Researcher: The target is a thermonuclease family protein from Akkermansia: MRLLLLFLLGMGVTYAETLRGIVINVVDGDTVILLEKGPEGKRTHRVQLKGIDAPEYGQAGGEEAKAYLEKLVWGETVTVQYAGVDQYGRILGLVLCGASRVNDEMVKEGWAWRYKYSTSKKLAAYESEAKAGKKGLWAEPYPISPWEWRDRKRGKEKSGSF

The starting design is an 80-residue minibinder: MSLMSKFFRIFAEVFGGGDSINLTDEDVEQFIEVLKEMRERSGLEKEFLELEKLVEKFKNDKNNAEEILEKLKEILKKSQ

Predicted structure:
């Protein structure tokens, strides 16, 4: 059964990488700082939860989304599955804590949207269920999405639009 | 797990074990913010202020991890 491993190495492609460490800080509802211990010492990684979008700092619901993610992962050892980084060098990944998929939990409990361009049917279903249950952010009838909030800020900076 | 238990676990993982530590100044600043939150939430104002000073010192002198750990042990003992 060494042929499968040799086949993958012969292609020179790794489709997923894994990072394991303790969550030392929760920056906001979709971003954490992870401490990795390796043979060359300890280093930190900024990890964004793939496929979701939580309210930003200063946006309504931002503190609550952060607090909920803290409840799930702060001080816990997690595994992150990822394939790449965003335009700012952040790891974009699926965060696993025990049996829990933390990205999914944030949407299921109404503390994050499915990311605007995600095609995940699972996340769409979780979001729909959270809305129907009026969970978290959905306790308000029309919460402003993080991408709409960002667009409104950008529009204000340009001035001259309504 | 209680908030204080998570705090002690995090700081023991960061400063314990004797391994070399590749923390940036930004990482250390984030720890200081955590300490300020814990100070506000605990009854151990003086102890957390002293710990904040030791972590500030760590920014410029990566050799005081043992001092930080000894202070953590004191706080843990008093928080029980």

Where do they meet?

Modeller: The binder's first two helices and their connecting loop lie against target strands carrying Ile22, Ile24, Lys42, Thr44 and Glu76, and a target loop bearing Trp74. All structures and outcomes here are computed predictions, not assay measurements.

Researcher: What does L3M/E33I do to the binder?

Modeller: Leu3, in helix 1, rests on target Trp74, while Glu33, in helix 2, has no lasting target contact. Predicted affinity is higher, so this variant becomes the incumbent, the design on which further changes are made. Met3 still rests on Trp74, and Ile33 finds no steady partner. The contacts don't explain the gain, and neither change can be credited alone.

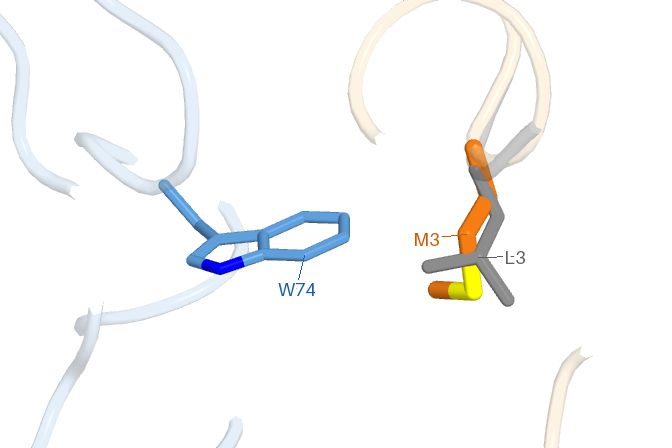
L3M beside target Trp74, with the old side chain gray, the new one orange and the target blue. Throughout, dashed lines are the polar contacts of just the one model drawn; the description keeps to bonds found in a majority of the models.

Researcher: And R9L, further along helix 1?

Modeller: Arg9 lies against target Ile22 and hydrogen-bonds to the backbone of target Gly75. Predicted affinity is essentially unchanged, and the incumbent stays. Leu9 only grazes those residues, suggesting that arginine's contacts bring little net benefit here.

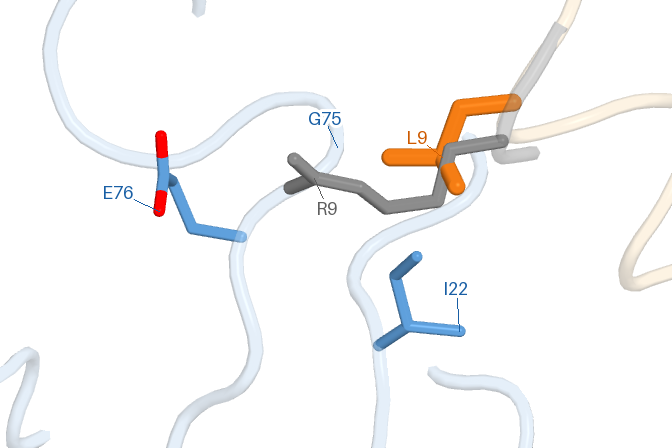
R9L with target Ile22, Gly75 and Glu76.

Researcher: What about F15T?

Modeller: Phe15, in helix 1, just brushes target Lys42. The variant is a far poorer predicted binder and cannot be placed reliably on the target. The ring may support the binder's own fold in a way that small, polar threonine cannot.

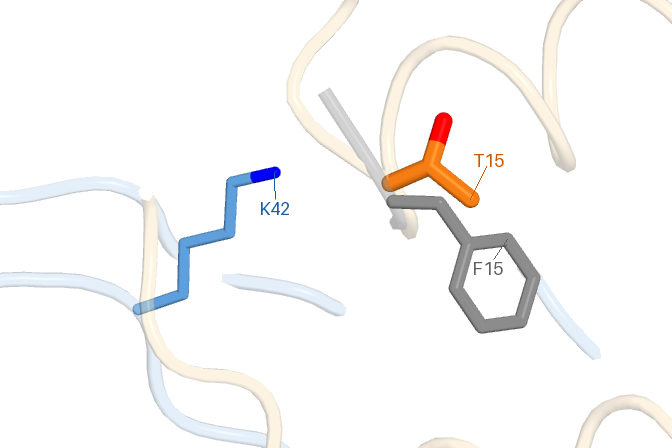
F15T near target Lys42.

Researcher: How does F31W fare?

Modeller: Phe31, in helix 2, sits against target Ile24 and Asn25. The calculation disfavors the change. Trp31 keeps both contacts and adds hydrogen bonds to Asn25 and the Ile24 backbone. However, binder Gln30 loses its packing against Asn25, and binder Glu26 its salt bridge to target Arg46. Accommodating the larger ring probably costs more than the new bonds return.

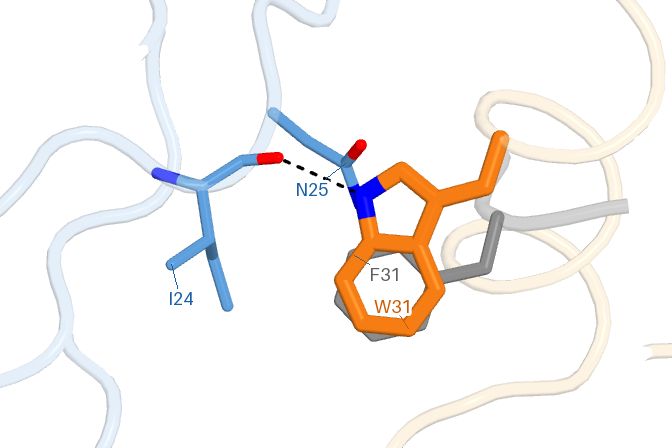
F31W against target Ile24 and Asn25.

Researcher: What happens with I10L?

Modeller: Ile10, in helix 1, nestles among target Ile24, Trp74 and Gly75. Predicted affinity is far lower. Leu10 touches the same residues, but binder Arg9 slips off target Ile22 and binder Val34 off Trp74. Leucine branches further from the backbone than isoleucine, so this patch seems to select for shape as well as hydrophobicity.

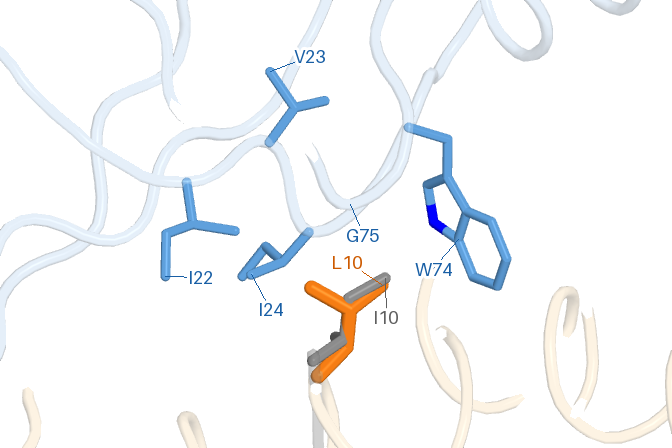
I10L among target Ile22, Ile24, Trp74 and Gly75.

Researcher: And K6R/D27E together?

Modeller: Lys6, in helix 1, leans on target Trp74 and forms a salt bridge with target Glu76. Asp27, in helix 2, skims target Asn25, Ile33 and Thr44. The calculation has no real preference, so the incumbent stands. Arg6 keeps lysine's partners and hydrogen-bonds to the target backbone at Lys71 and Trp74, while Glu27 hydrogen-bonds to Thr44. Both charges are preserved, and the cost of ordering longer side chains may offset the added bonds.

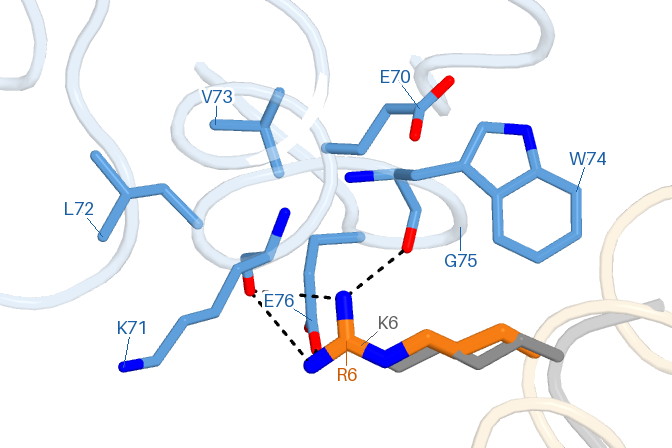
K6R with target Lys71, Trp74, Glu76 and their neighbors.

Researcher: What does D27K do?

Modeller: It reverses the charge of that aspartate near target Thr44. The result is a much poorer predicted binder. Lys27 lies against target Lys42 and the binder shifts, with its Val14 losing target Ile24 and Lys42, and its Glu26 losing target Arg46. A long, positive side chain probably suits this basic stretch badly.

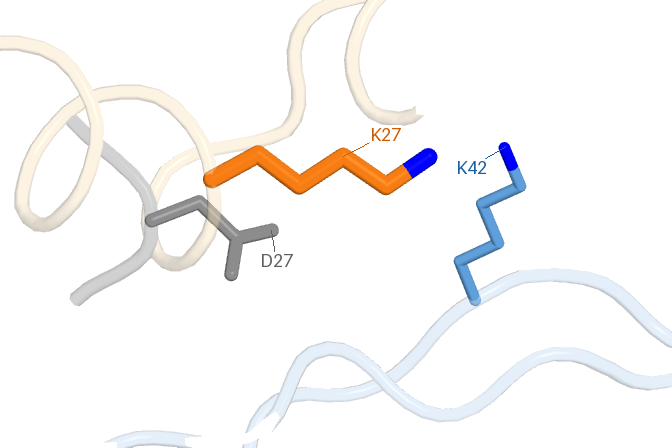
D27K near target Lys42, with the old binder laid onto the new pose.

Researcher: What about M3L/E26R?

Modeller: Met3 contacts target Trp74, and Glu26, in helix 2, pairs with target Arg46. Predicted affinity is lower. Leu3 retains Trp74, but Arg26 hardly reaches Arg46, and binder Val14 loses target Ile24. Replacing a salt bridge with like charges is a plausible cause, though the return to leucine could contribute.

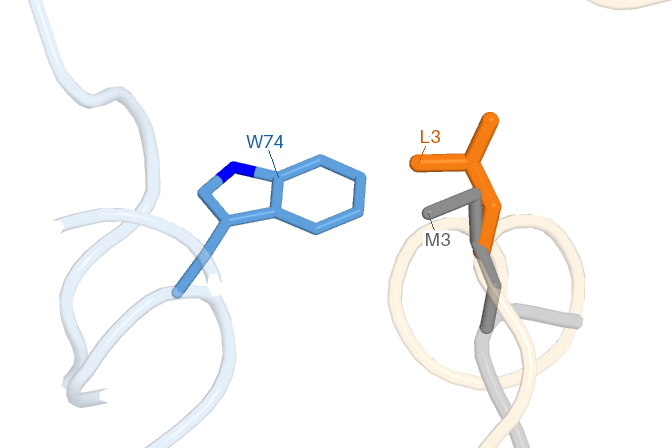
M3L beside target Trp74.

Researcher: And F7L/F15I?

Modeller: These helix 1 phenylalanines make only glancing contacts, Phe7 with target Trp74 and Phe15 with target Lys42. The pair is disfavored by the calculation. Leu7 now packs against Trp74, while Ile15 stays marginal. Aliphatic side chains may fill the binder's interior less well than the rings, but the two effects can't be separated.

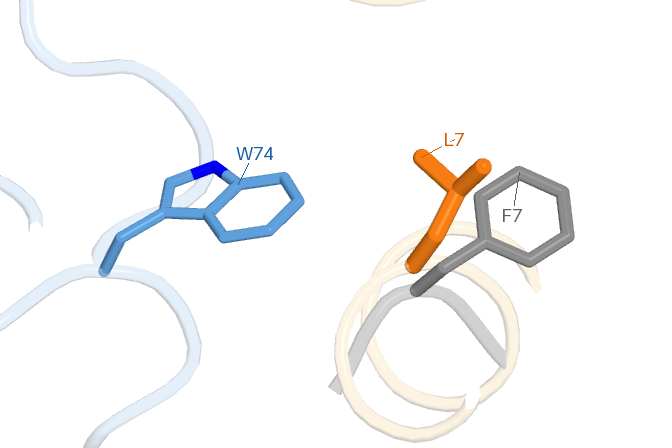
F7L beside target Trp74.

Researcher: How does V14A turn out?

Modeller: Val14, in helix 1, touches target Ile24, and its backbone hydrogen-bonds to target Lys42. This variant is a better predicted binder and becomes the incumbent. Ala14 keeps only the backbone bond, and the pose shifts. Binder Arg9 gains a salt bridge to target Glu76, binder Ile10 reaches target Ile22, and binder Asn22 bonds to the backbone of target Glu40. The smaller side chain may let the binder settle more comfortably, outweighing losses that include salt bridges to target Lys37 and Arg46.

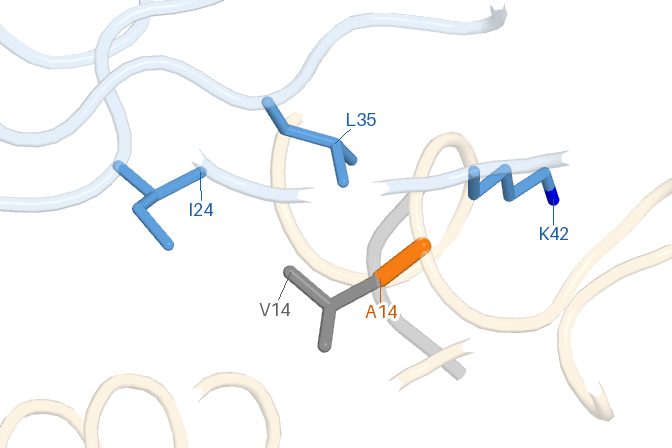
V14A with target Ile24, Leu35 and Lys42.

Researcher: What does F7K do on that background?

Modeller: Phe7 still only brushes target Trp74. The calculation strongly disfavors the change. Lys7 lies against Trp74, but binder Met3 and Lys6 both lose their hold on that ring. A charge in a probably hydrophobic position may disturb how helix 1 sits.

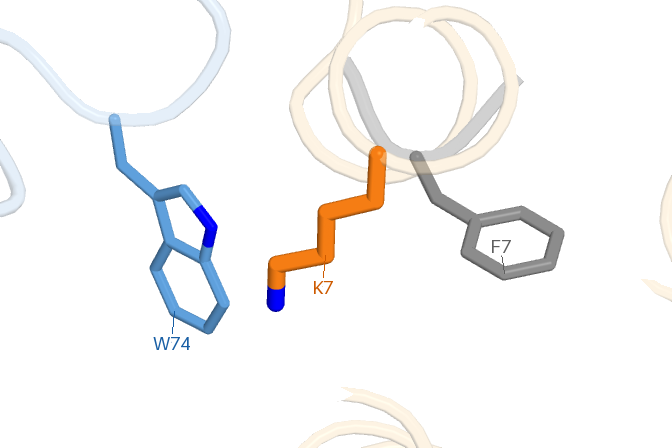
F7K beside target Trp74.

Researcher: And F7E/R41F?

Modeller: Besides Phe7 at the edge of target Trp74, this replaces Arg41 in helix 2, which grazes target Glu70. Predicted affinity is much lower, and no dependable pose emerges. That fits a structural need for Phe7, although R41F may share the blame.

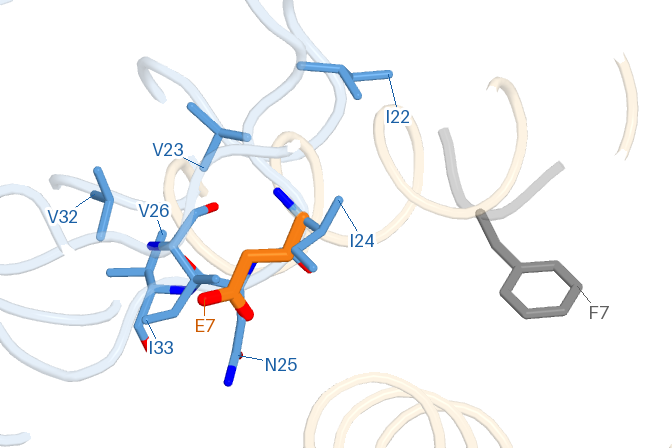
F7E laid onto the earlier design's pose, with target residues including Ile22, Ile24, Asn25 and Ile33.

Researcher: What about E13Y?

Modeller: Glu13, in helix 1, rests on target Ile22 and bonds through its backbone to target Lys42. Tyrosine makes a poorer predicted binder. It keeps those contacts and adds packing against target Leu35 and Lys37, while binder Glu37 loses a salt bridge to target Lys66. An acid near the target's lysines may be worth more than extra packing.

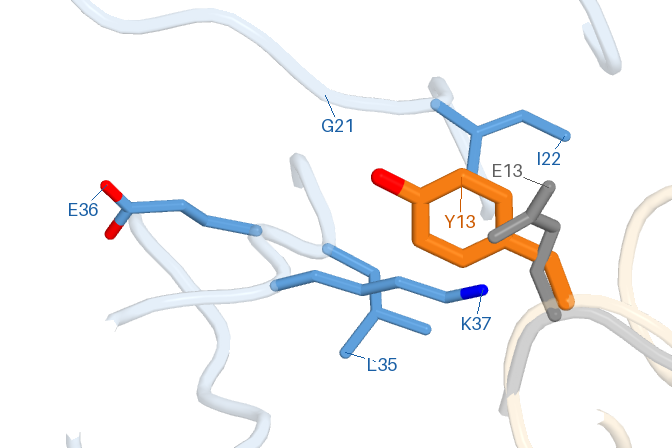
E13Y with target Ile22, Leu35 and Lys37.

Researcher: How does F15Y compare with the incumbent?

Modeller: It adds a hydroxyl to the ring that skims target Lys42. Predicted affinity is far lower, and the binder's placement becomes uncertain. Taken with threonine and the paired isoleucine change, this suggests that the position needs both phenylalanine's shape and its nonpolar character, probably for internal packing.

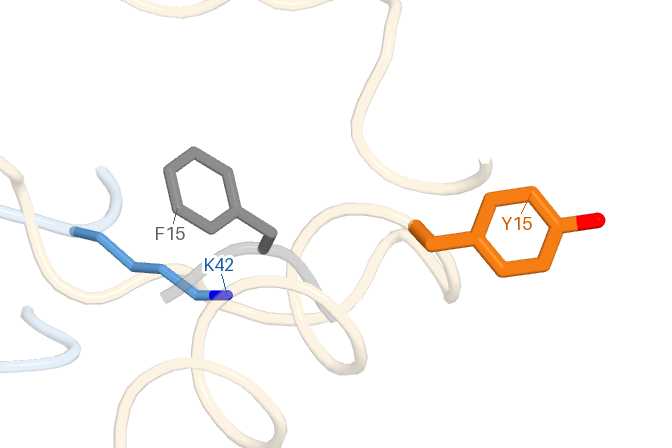
F15Y laid onto the earlier design's pose, near target Lys42.

Researcher: And G16K/L23Y, in the connecting loop?

Modeller: Both residues engage target Lys42, Gly16 by a backbone hydrogen bond and Leu23 by packing. The variant is heavily disfavored by the calculation, with no trustworthy pose. Lost glycine flexibility, a positive charge near Lys42 or tyrosine's bulk could each be responsible.

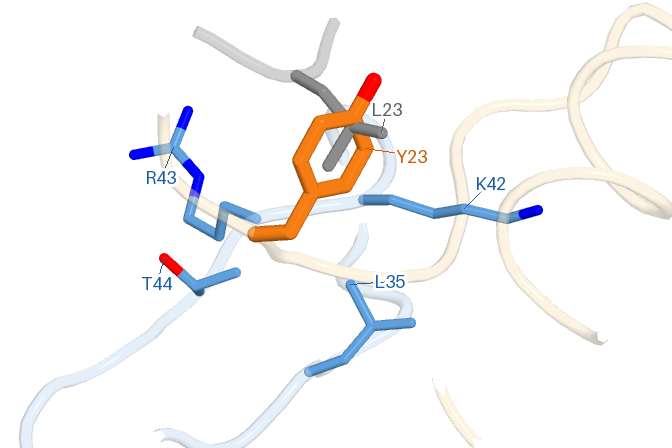
L23Y laid onto the earlier design's pose, with target Leu35, Lys42, Arg43 and Thr44.

Researcher: What happens with L72A?

Modeller: Leu72, in helix 4, has no persistent contact with the target. The calculation favors this variant, which becomes the incumbent. Ala72 also stays clear of the target, but binder Glu13 regains its salt bridge to target Lys37 and binder Met38 meets target Trp74. The helices may repack, though the contacts don't show how the effect travels.

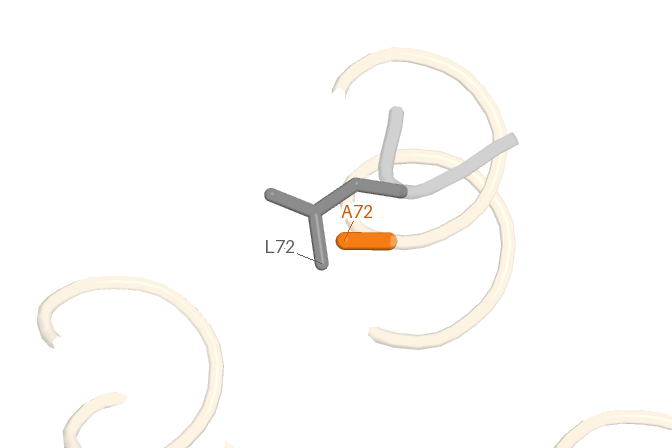
L72A, with no target residue close enough to draw.

Researcher: And D27W?

Modeller: Asp27 now sits against target Thr44, hydrogen-bonding to both its side chain and its backbone. This is a far poorer predicted binder. Trp27 touches Thr44 but makes neither bond, while binder Leu23 loses target Lys42 and binder Phe31 loses target Leu35. New backbone bonds from the binder's loop to Lys42 apparently don't compensate. Alongside the lysine and glutamate variants, this points to a preference for a carboxylate.

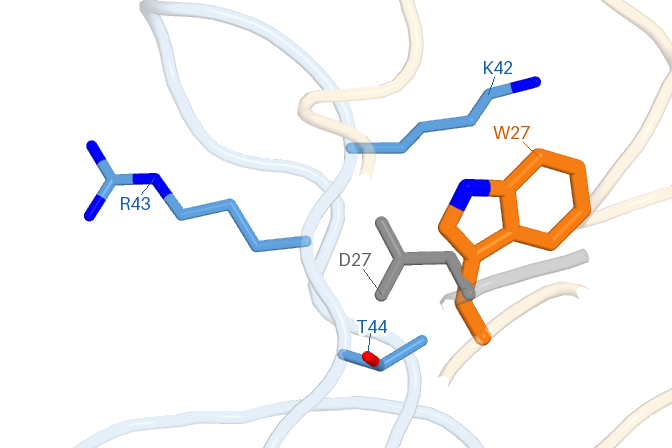
D27W with target Lys42, Arg43 and Thr44.

Researcher: What about I21R/D61N?

Modeller: Ile21 and Asp61 lie in loops, without stable target contacts. Predicted affinity is about level, and the incumbent is kept. Neither new side chain engages the target steadily, which may explain the indifference, although binder Gly18 gains a backbone hydrogen bond to target Lys42.

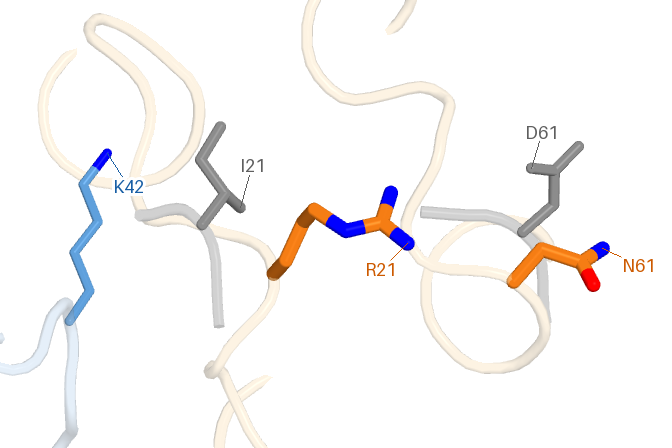
I21R/D61N, with target Lys42.

Researcher: Which design is best overall?

Modeller: The one carrying L3M/V14A/E33I/L72A. It is a far better predicted binder than the start, with a confidently modelled interface. Its sequence is: MSMMSKFFRIFAEAFGGGDSINLTDEDVEQFIIVLKEMRERSGLEKEFLELEKLVEKFKNDKNNAEEILEKAKEILKKSQ

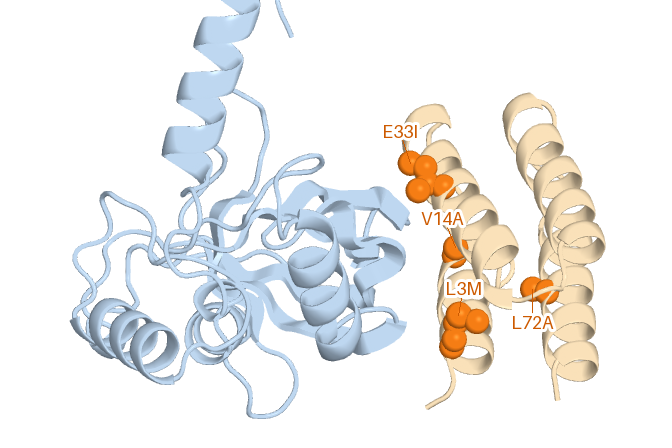
The final complex, with the target pale blue, the binder pale orange and side chains that differ from the start as orange spheres.

Researcher: So what does this target want from a binder?

Modeller: The predictions favor closely fitted nonpolar side chains over target Ile22, Ile24 and Trp74. Binder Ile10 is central, flanked by Phe31, Met3 and Met38, with alanine preferred to valine at 14. Leucine at 10 and tryptophan at 31 are disfavored even though they keep the same partners.

Around that patch, the predictions favor acids facing the target's polar and basic residues: binder Asp27 at target Thr44, and binder Glu13 near target Lys37. Binder Lys6 and Arg9 pair with target Glu76, though both positions tolerate a substitution in an earlier incumbent. Binder Gly16 and Leu23, which hold target Lys42, are best kept as a pair.

The calculations argue against lysine or tryptophan at binder position 27, tyrosine at 13, and replacing Phe7 or Phe15. Those two rings scarcely meet the target, but probably hold the binding surface in shape.